The starting design is an antibody Fv that sits against loops and nearby helices of an AB hydrolase-1 domain-containing protein from Vanilla planifolia. All structures and binding outcomes here are computed, not measured.

Target sequence: MEAEAISHRMAEVNGIKLHVAEKGEGPVVLFVHGFPDLWYTWRHQIVCLADRGYNAVAPDLRGYGDSDVPSELAAYSILHIVGDLVALIDSLGQDKATRKLKLHSVHHKKKKKKKP

Starting design: VH: QVQLVESGGGLVKPGGSLRLSCVSSGFTLKYYFMSWVRQAPGGGLEWVANINAGSSRTYYVDSVKGRFTSSRDNTKNSLFLQLNSLRAEDTGIYYCTRVHTAYMNWGQGTLVTVSS VL: DVVLTQSPLSLPVILGQPASISCRSSQSVLDPLGQNTLNWFQQRPGQSPRRLIYKASNRASGVPERFSGSGSGTDFTLEISRVEAEDVGIYYCMQMGFRSSTFGQGTKVEIK

Co-folded model of the target and the binder:
Amino acid sequence: MEAEAISHRMAEVNGIKLHVAEKGEGPVVLFVHGFPDLWYTWRHQIVCLADRGYNAVAPDLRGYGDSDVPSELAAYSILHIVGDLVALIDSLGQDKATRKLKLHSVHHKKKKKKKP
Amino acid sequence: QVQLVESGGGLVKPGGSLRLSCVSSGFTLKYYFMSWVRQAPGGGLEWVANINAGSSRTYYVDSVKGRFTSSRDNTKNSLFLQLNSLRAEDTGIYYCTRVHTAYMNWGQGTLVTVSS
Amino acid sequence: DVVLTQSPLSLPVILGQPASISCRSSQSVLDPLGQNTLNWFQQRPGQSPRRLIYKASNRASGVPERFSGSGSGTDFTLEISRVEAEDVGIYYCMQMGFRSSTFGQGTKVEIK
């Protein structure tokens, strides 16, 4: 069986562009890196969960990697970071309408917003 | 195995310049947050600069802003620190470091001596 | 700017006894997610530094269990439960951040 490469895209959510690494189909698992890492810290877990029937998704947070870098320090509050993640989850739910989403992280787990 | 090897230190007169290099191996440089840290003779550690993963954005301690420039060349697995307008207080051992949430790697350091 | 103040700056210790080093920050070192950005480093004589503790209380890989970190926000402690001869050196606390980082002054640990 040929292993597929991790896909990369830009998601425009919550007023900014986030770089997103992803692989697989099925329920969404969101991987959230912390300082000073990137999506890349999850590269092995992304492949592992994709092989187990999940849609593994790992953004670069605002200010990191290929994502937008707001200049103001106030733009890096927990509310901005959470808003980015909620908007990203919402965008994935609309792409996969009718599917329930779950949030999962090895280090910085955040509960995924469920869509009725 | 991860290795970081600094070079380019030496003796220079005040007002002079040096270019420090850090050659890396055992990891993909572009995905990692990197720092420069220095240590004066008989003194403590001082953070000097960092260079962010993915974006090559750099930040500096106030005492070196406008005089030092950090950069990376991912194709050569190399970091650089350009030291301009050197002062006696810049004397010390300069370390390059790879920073990850759970672990951190240090090179052996390269000595910079600024003296008349 | 964050200023880290270590206490004591010189710490003579007795082999087999506990030792404790304090680090106080001029302002909170919590990140927006509520995690401490405080690290502890050890520098043995003639060697490059190594990280002992990250996020205030997490031991780095390969670090002996006798080292532990505690504290939150502004007040932090590194403890050595039973000092060994190889623990001689200088210990630094460090706040590590995206745009800047700061070390404490260092604490020299030496065998009495």

Numbering is sequential along each chain. Binder residues carry VH or VL, and unprefixed residues belong to the target.

At the centre, VH F33, VH V99, VL M96 and VL F98 gather around the target's F35 and P36, while VH T101 hydrogen-bonds to D37 and the F35 backbone. On one flank, VH Y31 rests against W39 and Y40. On the other, VL P32 meets I81 and VL R99 meets L73. This design is the first reference, the best so far against which a variant is judged.

The first variant combines F to Y at VH position 33 with G to M at VL position 97, and is predicted to be neutral. The tyrosine lies against F35 and P36 as the phenylalanine does, and the methionine, like the glycine, only grazes F35. The added atoms find no new partner, and neither edit is kept.

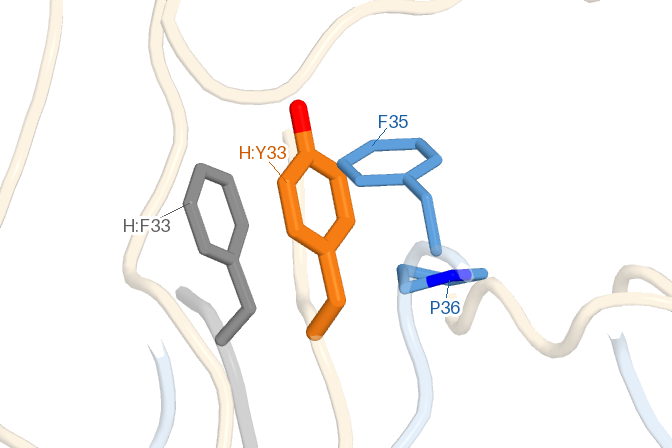
F to Y at VH position 33 beside F35 and P36, with the old side chain gray, the new one orange and target residues blue. The close-ups each come from a single predicted structure, whose polar contacts are dashed; only those that persist from model to model count as bonds in the text.

With F to L at VL position 98, predicted affinity rises. Leucine keeps the ring's contacts with F35, G63 and Y64, while neighbouring VL R99 gains contact with Y76 and a hydrogen bond to the S71 backbone. A smaller hydrophobic side chain may let this loop settle more favorably. This variant becomes the reference.

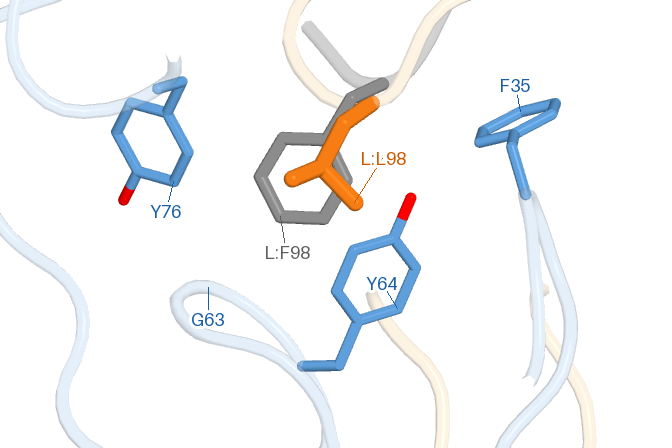
F to L at VL position 98, with target F35, G63, Y64 and Y76.

Pairing Y to S at VH position 31 with Y to L at VH position 103 is predicted to be very damaging. Serine still reaches Y40 but loses W39, and VH T101 loses its bond to the F35 backbone. VH position 103 has no lasting target contact either way. Lost aromatic packing is a plausible cause, though an indirect effect of the leucine is possible. The reference stands.

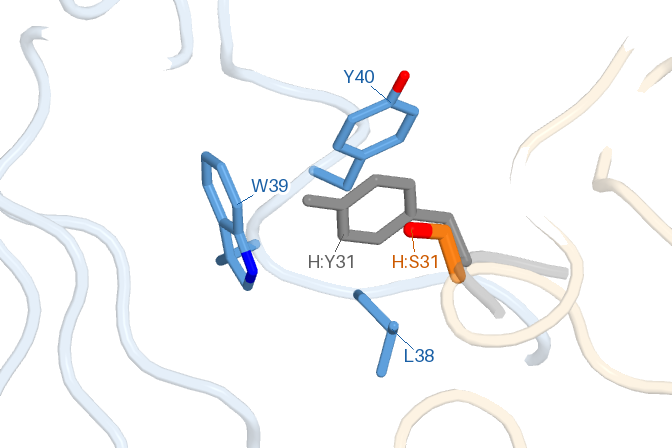
Y to S at VH position 31, with target L38, W39 and Y40.

After A to P at VH position 53, predicted affinity falls sharply. In the reference, the alanine touches L38 and shares a backbone hydrogen bond with G65. Proline lacks an amide hydrogen and restricts the backbone, so it may distort this loop, but the variant cannot be placed reliably enough to tell. Alanine stays.

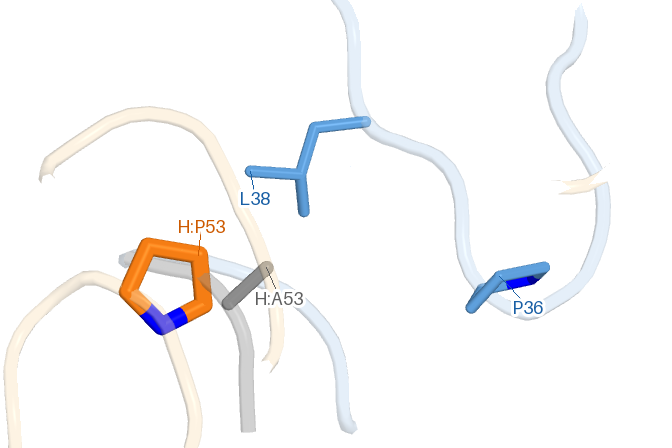
A to P at VH position 53, with target P36 and L38.

A variant with H to W at VH position 100 and L to K at VL position 33 is expected to be a much weaker binder. The reference histidine only brushes P36, D37 and T41, while the leucine rests on I81. The new arrangement is uncertain. Either tryptophan's bulk or a charge beside nonpolar I81 could be responsible, and both edits are dropped.

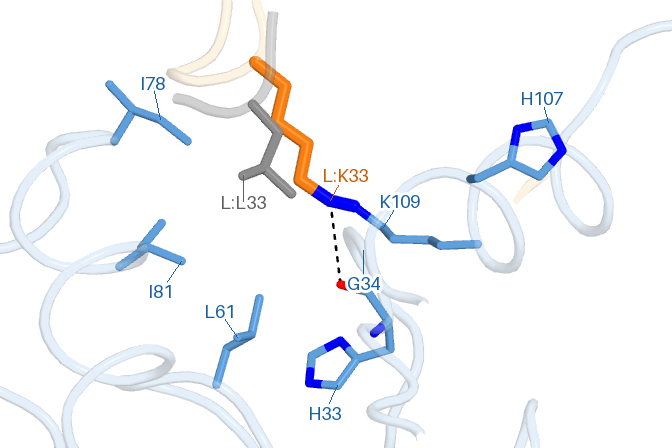
L to K at VL position 33, with target residues including L61, I78 and I81.

Together, A to P at VH position 53, H to N at VH position 100 and L to I at VL position 98 are predicted to be strongly deleterious. No dependable binding geometry emerges, so it is unclear whether isoleucine keeps leucine's contacts with F35, G63 and Y64. The proline alone could account for the result, leaving little to learn about its companions. None is kept.

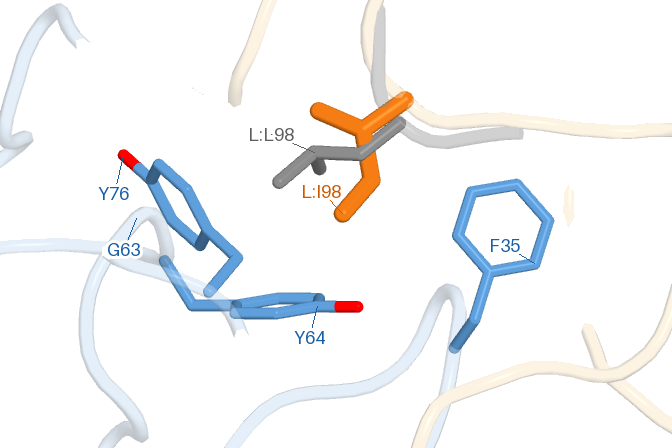
L to I at VL position 98, laid onto the earlier design's pose beside target F35, G63, Y64 and Y76.

T to D at VH position 101 is predicted to be highly damaging. Threonine hydrogen-bonds to D37 and the F35 backbone, whereas the variant has no trustworthy placement. Aspartate replaces a hydroxyl donor with a negative charge, which probably repels D37. Threonine remains.

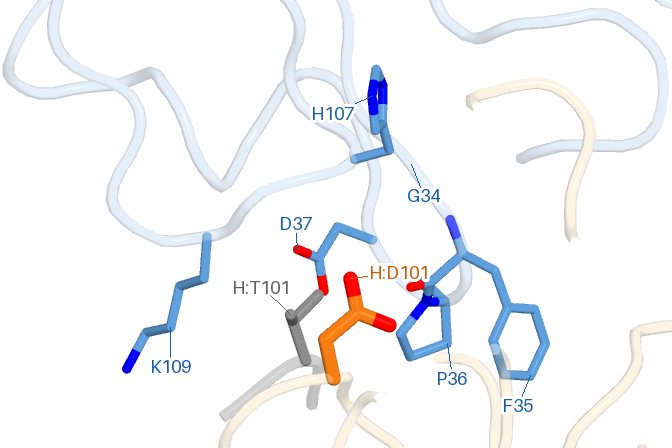
T to D at VH position 101, laid onto the earlier design's pose near target F35, P36 and D37.

When A to P at VH position 53 joins T to N at VH position 101 and A to K at VH position 102, predicted affinity falls steeply. Proline keeps L38 but loses the G65 bond. Asparagine skims F35, P36 and D37 without threonine's hydrogen bonds, and lysine, like alanine, finds no steady partner. VL R99 also lets go of Y76. No single edit can be blamed, and the reference is unchanged.

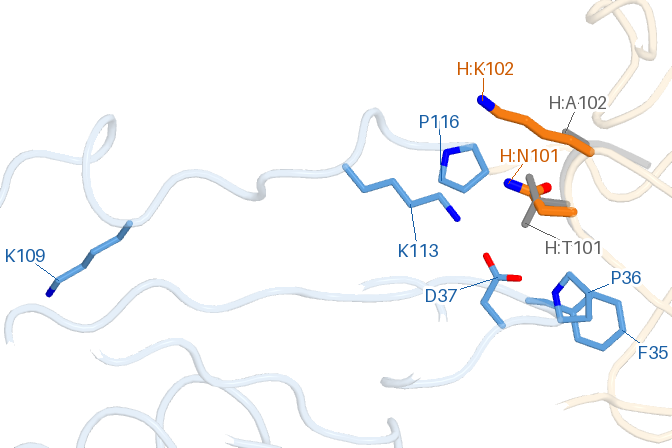
T to N at VH position 101 and A to K at VH position 102, with target residues including F35, D37 and K109.

R to K at VL position 99 is predicted to be tolerated, with little net change. Arginine hydrogen-bonds to Y76 and the backbones of P70 and S71, and lies along L73 and Y76. Lysine hardly reaches S71 and Y76, and the bond between VH A53 and G65 also disappears. The contacts do not explain so mild an outcome. Arginine is retained.

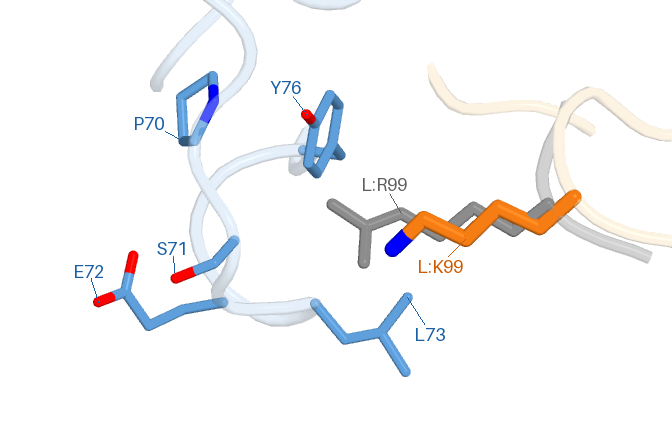
R to K at VL position 99, with target residues including P70, S71, L73 and Y76.

L to N at VL position 33 is expected to give a weaker binder. Leucine's packing against I81 gives way to a glancing contact with I78. A polar amide seems a poor match for these isoleucines, and leucine stays.

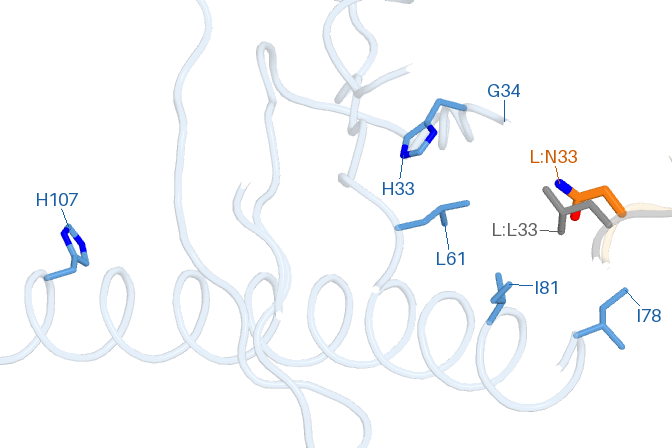
L to N at VL position 33, with target residues including I78 and I81.

Combining Y to M at VH position 32, H to T at VH position 100 and A to R at VH position 102 is predicted to be advantageous. Methionine takes over tyrosine's contact with Y40, threonine touches P36 and D37 as lightly as histidine does, and VH position 102 still has no stable partner. Elsewhere, VH T28 gains a hydrogen bond to Y40 and VL P32 meets S77. In exchange, VH A53 loses its G65 bond, and packing lapses between VL L98 and G63 and between VL R99 and Y76. This suggests a shift in how the Fv sits, which cannot be credited to any one edit. All three enter the reference.

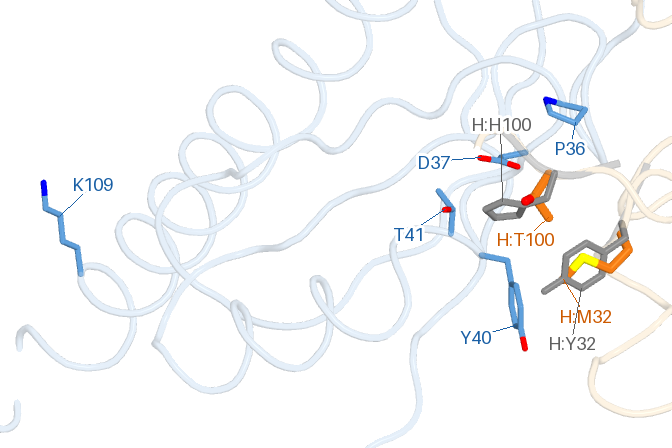
H to T at VH position 100 and Y to M at VH position 32, with target residues including P36, D37 and Y40.

With K to R at VH position 30 and V to S at VH position 99, predicted affinity rises. Arginine just reaches D66, where lysine has no steady contact, and serine touches P36 more lightly than valine. Attraction to acidic D66 or relief of crowding may help, but these faint contacts do not settle the cause. The pair is carried into the reference.

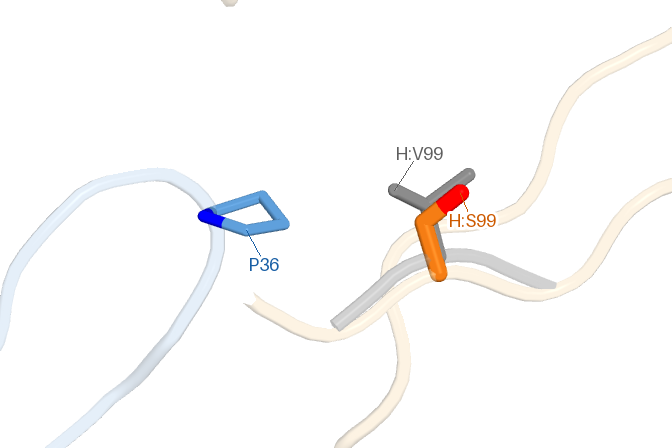
V to S at VH position 99, with target P36.

S to R at VH position 99 is predicted to be severely deleterious. Serine grazes P36, and the much longer arginine adds only a faint touch on F35, while VL R99 loses its bond to the S71 backbone. A large, charged side chain probably fits badly beside this nonpolar patch and disturbs the wider interface. Serine is kept.

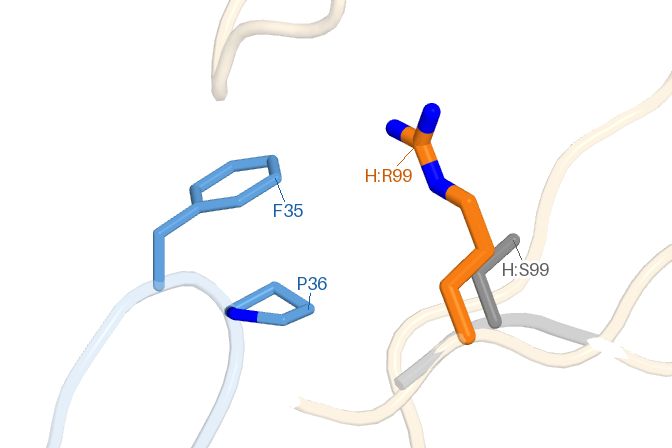
S to R at VH position 99, with target F35 and P36.

The variant carrying Y to D at VH position 31 and L to M at VL position 33 is expected to be a far weaker binder. Aspartate keeps Y40 but loses W39, just as serine does at this position. Methionine holds I81 and adds I78, and VH R30 gains a salt bridge with D66. Losing the aromatic ring plausibly outweighs these gains, although neither edit is tested alone. Both are discarded.

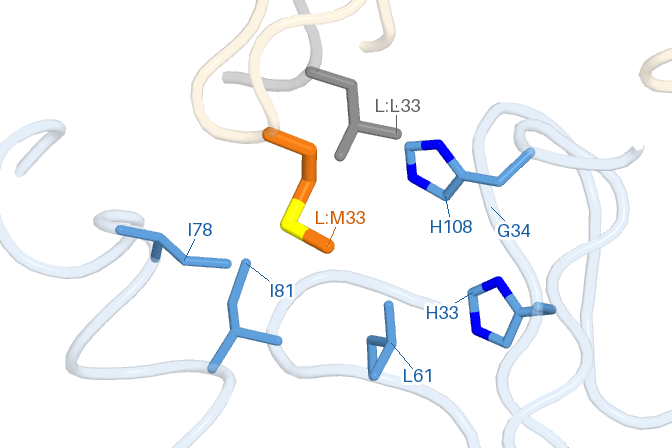
L to M at VL position 33, with target residues including L61, I78 and I81.

The best design overall is the standing reference, expected to be a much stronger binder than the start, with a confidently modelled interface. In VH it carries K to R at position 30, Y to M at position 32, V to S at position 99, H to T at position 100 and A to R at position 102. In VL it carries F to L at position 98.

Final design: VH: QVQLVESGGGLVKPGGSLRLSCVSSGFTLRYMFMSWVRQAPGGGLEWVANINAGSSRTYYVDSVKGRFTSSRDNTKNSLFLQLNSLRAEDTGIYYCTRSTTRYMNWGQGTLVTVSS VL: DVVLTQSPLSLPVILGQPASISCRSSQSVLDPLGQNTLNWFQQRPGQSPRRLIYKASNRASGVPERFSGSGSGTDFTLEISRVEAEDVGIYYCMQMGLRSSTFGQGTKVEIK

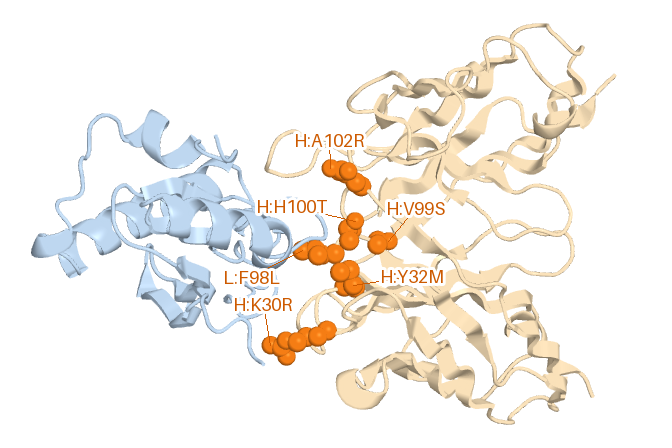
The whole final complex, with the target pale blue, the binder pale orange and side chains that differ from the start as orange spheres.

For this target, the predictions favor hydrophobic cover around F35 and P36 from VH F33, VL M96 and VL position 98, where leucine is preferred to phenylalanine. Beside that patch, they favor threonine at VH position 101 to hydrogen-bond with D37 and the F35 backbone, and small residues at VH positions 53 and 99. On the flanks, they support leucine at VL position 33 against I81 and, less directly, an aromatic ring at VH position 31 against W39 and Y40. VH T28, VH R57 and VL R99 supply further hydrogen bonds, though lysine is tolerated at the last of these.

The predictions argue against proline at VH position 53, aspartate at VH position 101, arginine at VH position 99 and polar residues at VL position 33. Small polar replacements for VH Y31 also look unfavorable, although they appear only alongside other edits.